Designing a minibinder against RNA polymerase subunit Rpo4

The binder covers a surface made of an extended strand and the helices beside it, where nonpolar patches lie among charged side chains. This surface belongs to DNA-directed RNA polymerase subunit Rpo4 from Candidatus Bathyarchaeota. All structures and binding effects here are computed rather than measured, and they may be mistaken.

Target sequence: MLVRKRILKIQPVTIPQVKALLESLGEENLDQFQRRSLDYAAKFSKIDAEKAEKLLAELKEMELLDEEEAVQIVNCMPKSIEELRVFLAGGRKIVETAKLESILSLLDKYRKKEED

Starting binder: QISAYLAFYEEDDRQYAFIFIQDGDKIVGVAFFPAEGGELRNPDESEEEIKQIIEEAIEEALQILQEIKRERQ

The 73-residue binder has three strands and a helix, and its first strand pairs with the target's strand. Each candidate makes one or more changes to the reference, the best binder so far, and is compared with it.

1. Does I58->A disrupt the binder's association with the target? Prediction: No, association is about the same. Neither isoleucine nor alanine at this position in the binder's helix keeps a steady target contact, which probably explains the tolerance. The starting binder remains the reference.

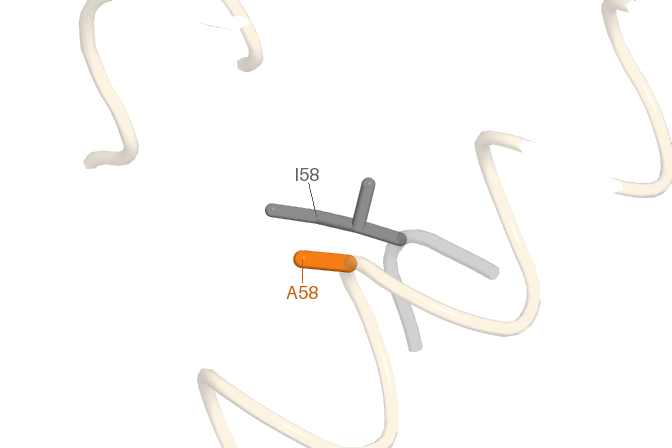
Binder change I58->A, with the old side chain gray and the new one orange; target residues, blue in the close-ups, are too distant to appear here. Throughout, dashed lines are the polar contacts of just the one model drawn; the text follows the consensus of the predictions, so the two can differ.

2. Assuming the Y9->L + A57->Q candidate were built, would it beat the reference at binding? Prediction: Probably not; they would be even. On the first strand, tyrosine lies against target K5, R6 and I7, while the smaller leucine keeps only I7. Helix position 57 hardly reaches the target in either form. Tyrosine's extra contacts seem dispensable here, but neither change is kept.

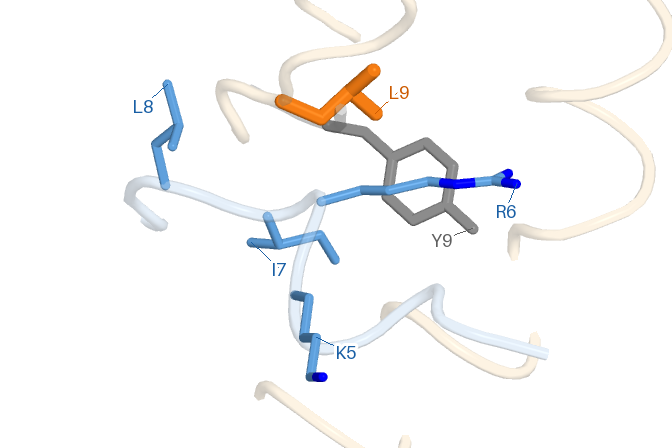
Binder change Y9->L beside target K5, R6, I7 and L8.

3. Suppose G29->E + A57->G were present. Would this become a poorer binder? Prediction: No, a better one. Glycine 29, on the third strand, only grazes target S37. Glutamate reaches across target R36, S37 and Y40 and forms a salt bridge with R36. Position 57 still just brushes target I7, so the glutamate is the likelier cause, though it is not tested alone. Both changes enter the reference.

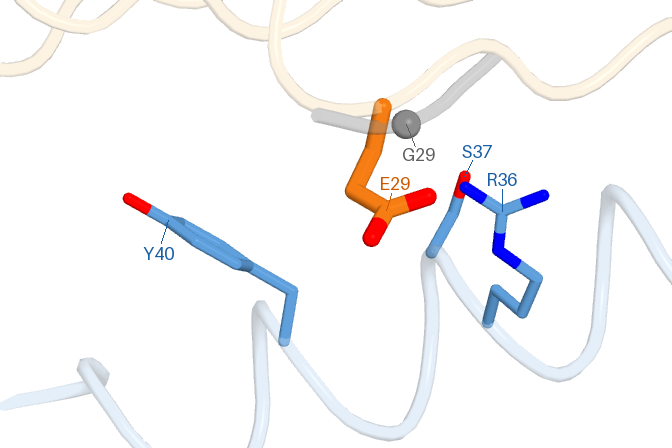
Binder change G29->E beside target R36, S37 and Y40.

4. Does the A4->Y + F20->L candidate bind more tightly or more loosely than the reference? Prediction: Far more loosely. Tyrosine keeps the first strand's backbone hydrogen bond to target V13 and reaches target I15, V18 and Y40, but binder I2 loses target I15 and F44. On the second strand, leucine gives up the phenylalanine's contact with target I10. Crowding at position 4, lost packing at 20, or both could be responsible.

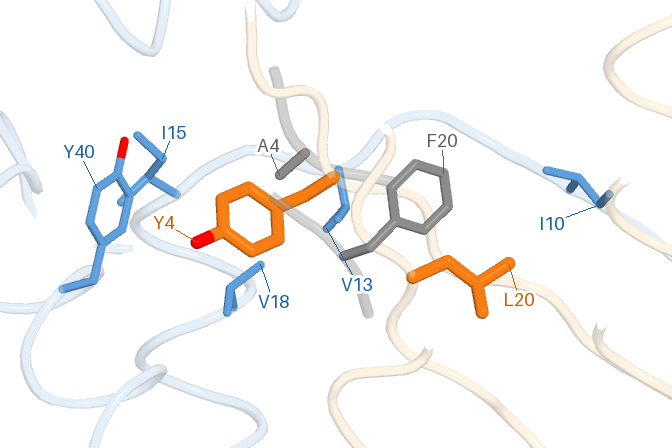
Binder changes A4->Y + F20->L with target I10, V13, I15, V18 and Y40.

5. Does F8->Y + E29->Y + K51->E leave affinity intact? Prediction: No, affinity drops. Binder position 8 keeps its backbone pairing with target L8 and K9, and helix position 51 still rests on target F33. Tyrosine 29 covers the same residues as glutamate but cannot form the salt bridge to target R36. That loss is the clearest suspect among the three changes.

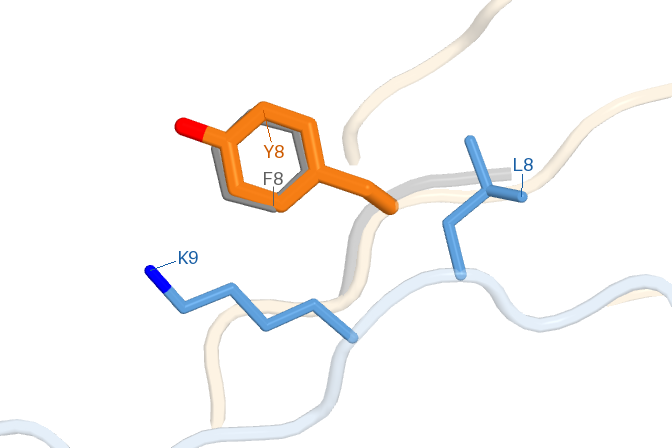
Binder change F8->Y beside target L8 and K9.

6. Claim: the F32->A candidate is a better binder than the reference. Agree or disagree? Prediction: Disagree; it binds worse. The third-strand backbone hydrogen bond to target Q34 survives, but contacts disappear elsewhere: binder F18 with target I7, E47 with target Q32, and I50 with target F33. The ring may support the binder's own fold, holding these other residues in place.

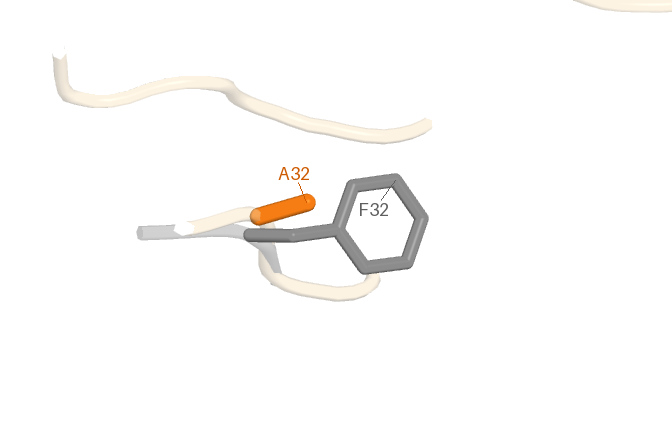
Binder change F32->A, with no target residue near enough to draw.

7. Does A4->G + I50->D disrupt association? Prediction: Yes, severely. Glycine keeps the backbone bond to target V13 but loses alanine's packing against it, and glycine generally makes strands less stable. In the binder's helix, aspartate abandons the isoleucine's contact with target F33, an aromatic ring that offers a charge little. Either loss of nonpolar contact could matter.

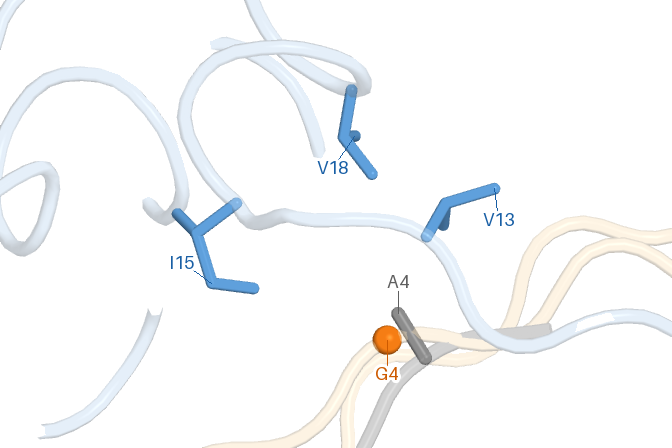
Binder change A4->G near target V13, I15 and V18.

8. If A31->I + R41->Y + L65->F were built, would it beat the reference? Prediction: Probably not; it would fall far short. On the third strand, alanine 31 sits against target Q34, whereas isoleucine meets target L22 and S37, and neighboring binder F32 loses its backbone bond to Q34. Loop position 41 stays marginal, and phenylalanine 65 in the helix loosens the contact with target I10. Bulk at 31 may displace the strand, but the changes are not separated.

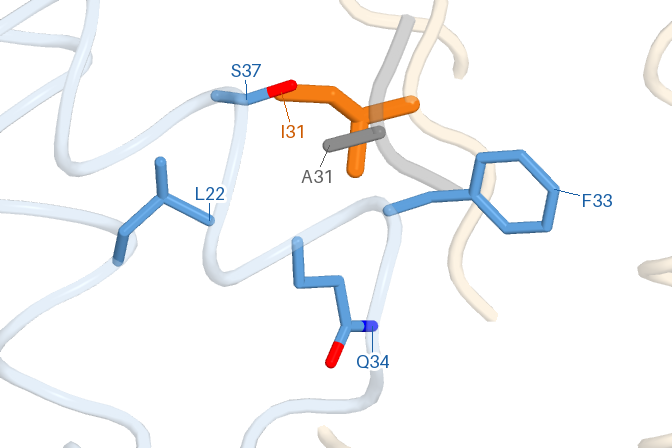
Binder change A31->I among target L22, F33, Q34 and S37.

9. Suppose I2->F + Y5->H + A31->M were present. Would the binder be poorer? Prediction: Yes, poorer. On the first strand, phenylalanine 2 keeps target Y40 and F44 but loses I15, while histidine 5 keeps the hydrogen bond to target E68 but loses I10. Methionine 31, like isoleucine, trades target Q34 for L22 and S37. This again hints at limited room, though the other lost contacts could also account for the decline.

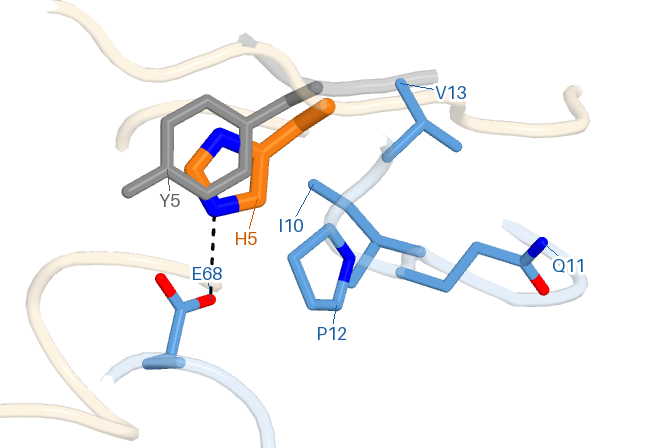
Binder change Y5->H with target I10, Q11, P12, V13 and E68.

10. Does the V30->L candidate bind more tightly or more loosely than the reference? Prediction: More loosely. Both third-strand residues only skim target F33 and S37, so the longer side chain gains nothing. Binder F18 and E60 lose target I7, and binder I50 loses target F33, suggesting that leucine disturbs how the binder sits.

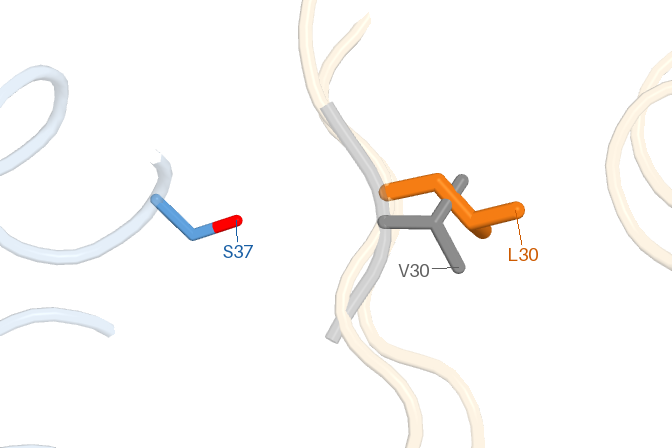
Binder change V30->L near target S37.

11. Does F33->S leave affinity intact? Prediction: Affinity actually increases. The binder's third-strand phenylalanine presses on target L22, L25 and Q34, while serine scarcely reaches L25 and Q34. Elsewhere, binder N42 gains a hydrogen bond to the backbone of target L25, I19 meets target L22, and E11 forms a salt bridge with target K5. Removing the ring may let the surrounding surfaces settle together. The change joins the reference.

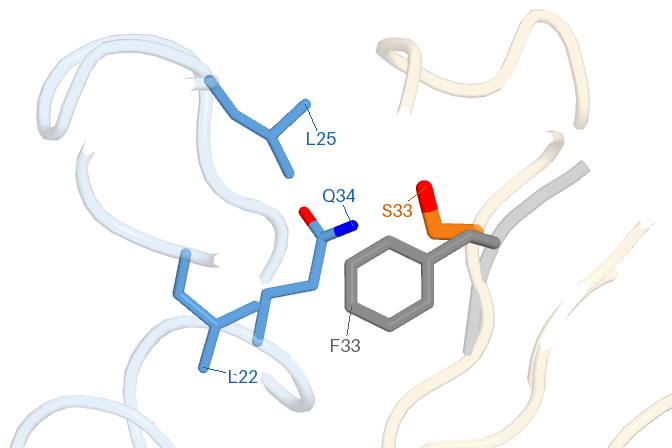
Binder change F33->S beside target L22, L25 and Q34.

12. Claim: E29->L + E47->I improves on the reference. Agree or disagree? Prediction: Disagree; it binds worse. Leucine 29 touches target F33 in place of R36, S37 and Y40, and the salt bridge is gone. Isoleucine 47, in the helix, loses the glutamate's packing on target D31 and Q32 and its hydrogen bonds to Q32. Nonpolar side chains cannot replace these polar links, which plausibly explains the result.

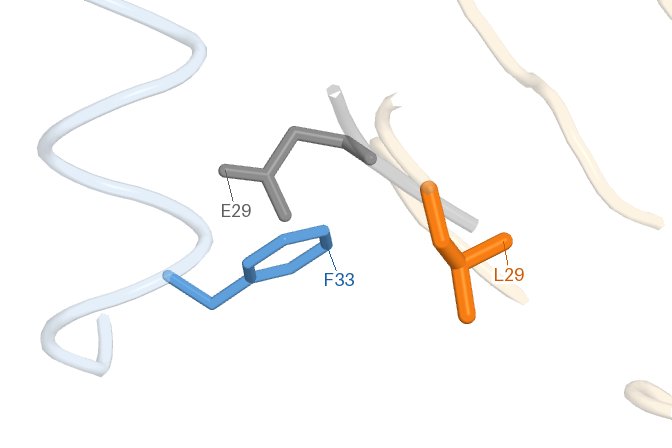
Binder change E29->L near target F33, with the old binder laid onto the new pose.

13. Does E47->W + R72->E disrupt association? Prediction: Yes, severely. The candidate finds no reliable placement on the target, so its contacts cannot be interpreted. In the reference, binder E47 hydrogen-bonds to target Q32, while R72, at the helix's end, has no steady contact. A bulky ring at that polar site is a plausible cause, but the charge reversal may contribute.

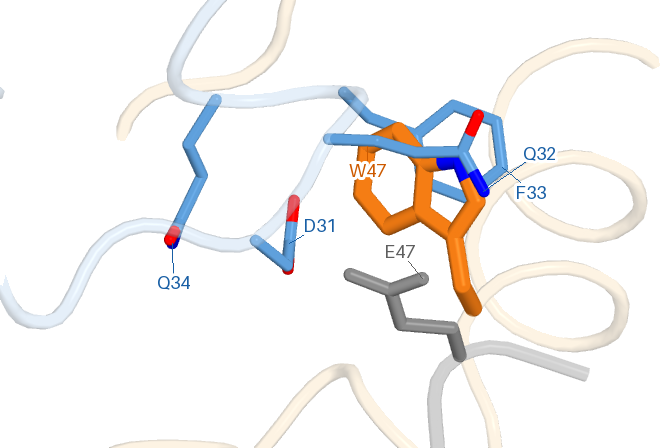
Binder change E47->W, laid onto the earlier design's pose, beside target D31, Q32, F33 and Q34.

14. Assuming Q1->M + L6->I + S33->L were built, would it beat the reference? Prediction: Probably not; it would fall short. Binder position 1 still rests on target F87, and position 6 keeps its backbone bond to target Q11 and its packing on V13. Leucine 33 only brushes target L21 and L22, while binder I19 loses target V18. Renewed bulk at 33 is a reasonable suspect, since phenylalanine also fares worse there than serine.

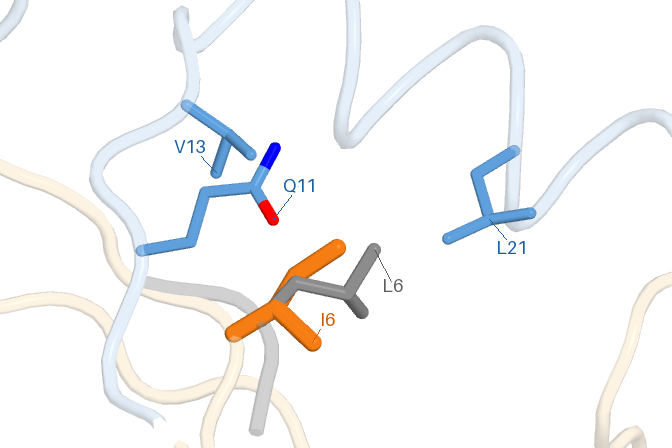
Binder change L6->I with target Q11, V13 and L21.

15. Suppose V30->A were present. Would this be a poorer binder? Prediction: No, about as good as before. Alanine, like valine, makes only glancing contact with target F33 and S37. Gains elsewhere, including a hydrogen bond from binder S3 to target Q72, come with losses at target K5 and L25. The position appears to accept shrinking more readily than growth. The reference keeps valine.

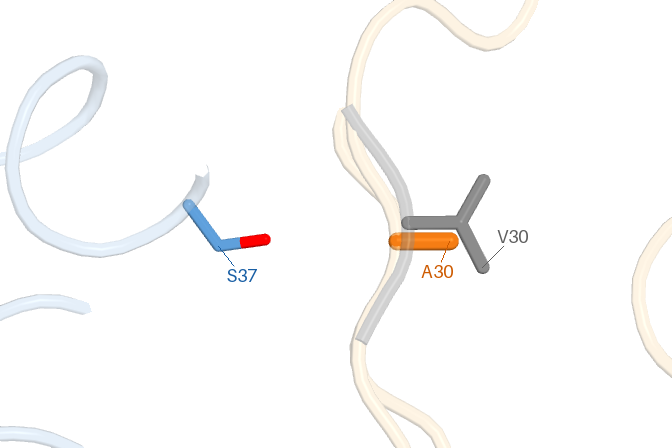
Binder change V30->A near target S37.

16. Does the E60->Q candidate bind more tightly or more loosely than the reference? Prediction: Far more loosely. Both helix residues pack on target I7, so the direct contact does not explain the drop. Glutamine removes a negative charge near the target's basic R4, K5 and R6, and binder E11 loses its salt bridge to K5. Weaker electrostatic attraction is a plausible reason.

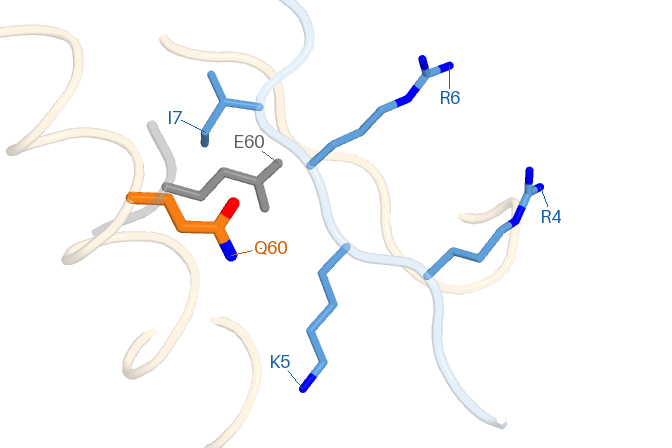
Binder change E60->Q beside target R4, K5, R6 and I7.

17. Does L6->I + E11->D leave affinity intact? Prediction: Yes, it is essentially intact. Isoleucine, whose branched shape suits strands, adds packing on target Q11 to that on V13. The shorter aspartate still touches target K5 but loses the salt bridge. The effects may be small or may cancel, and neither change is kept.

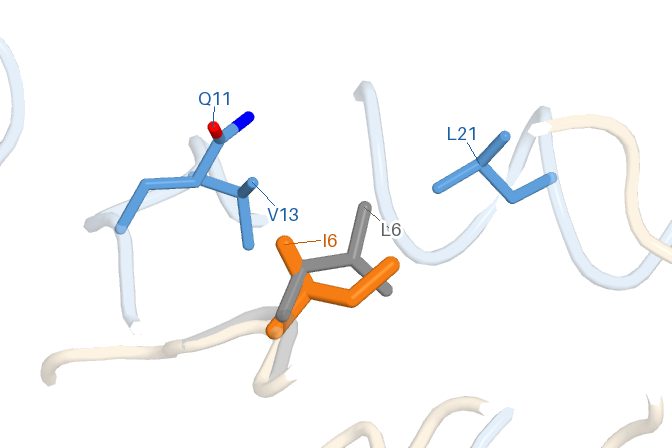
Binder change L6->I with target Q11, V13 and L21.

18. Claim: D23->G + A31->S makes a better binder than the reference. Agree or disagree? Prediction: Disagree; it is about equal. Second-strand position 23 loses only a faint contact with target Y40. Serine 31 stays against target Q34, as alanine does and the larger residues do not, which fits a preference for small side chains. The reference stands.

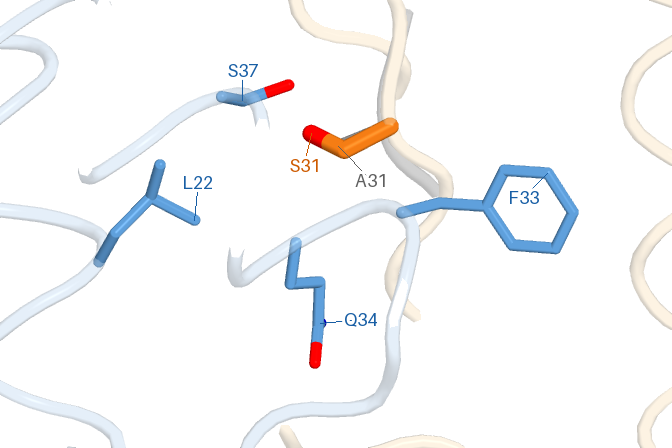
Binder change A31->S among target L22, F33, Q34 and S37.

19. Does L6->I + F8->Y + V30->A disrupt association? Prediction: No, it promotes association. Isoleucine 6 adds packing on target Q11, and tyrosine 8 adds packing on target K9, both with backbone pairing preserved. Alanine 30 makes a backbone hydrogen bond to target S37, and binder E60 gains a salt bridge to target K5 as E11 loses its own. V30->A alone is neutral and the others are never tested singly, so none earns sole credit. All three are kept.

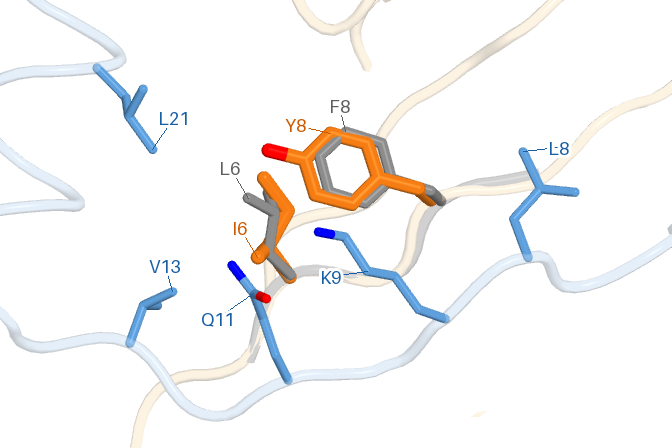
Binder changes L6->I + F8->Y with target L8, K9, Q11, V13 and L21.

The best design overall carries L6->I + F8->Y + G29->E + V30->A + F33->S + A57->G. It is predicted to bind far better than the starting binder, with a confidently modelled interface.

Final binder: QISAYIAYYEEDDRQYAFIFIQDGDKIVEAAFSPAEGGELRNPDESEEEIKQIIEEGIEEALQILQEIKRERQ

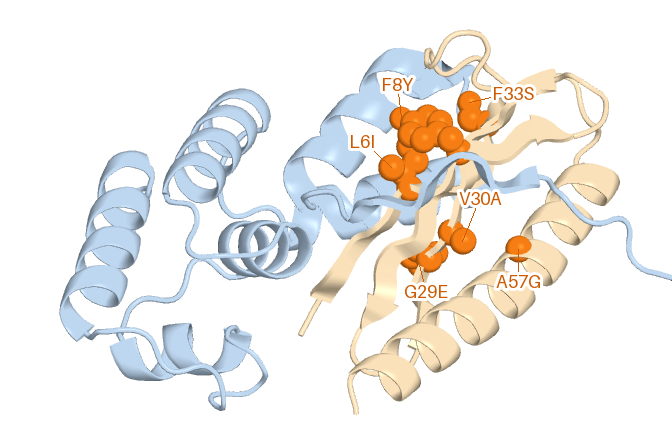
The final complex, with the target pale blue, the binder pale orange, and side chains that differ from the start as orange spheres.

The predictions favor a binder whose first strand pairs with the target's backbone through positions 4, 6, 8 and 10. Nonpolar packing surrounds this pairing: binder I2 on target I15, Y40 and F44, isoleucine 6 on target Q11 and V13, and tyrosines 5 and 8 on target I10 and K9, respectively. Alanine at 4 is preferred to tyrosine or glycine, though both are tried only alongside other changes.

They also favor glutamate at binder position 29, facing target R36, and at 60, near the target's basic strand. Weaker evidence supports a polar residue at 47 and a nonpolar one at 50, against target F33. Where the third strand meets the target's helices, positions 30, 31 and 33 do best with small side chains, while the ring at 32 is worth keeping. The main things to avoid are added bulk at those three small positions, loss of the charges at 29 and 60, and the assumption that a residue with little direct target contact is free to change.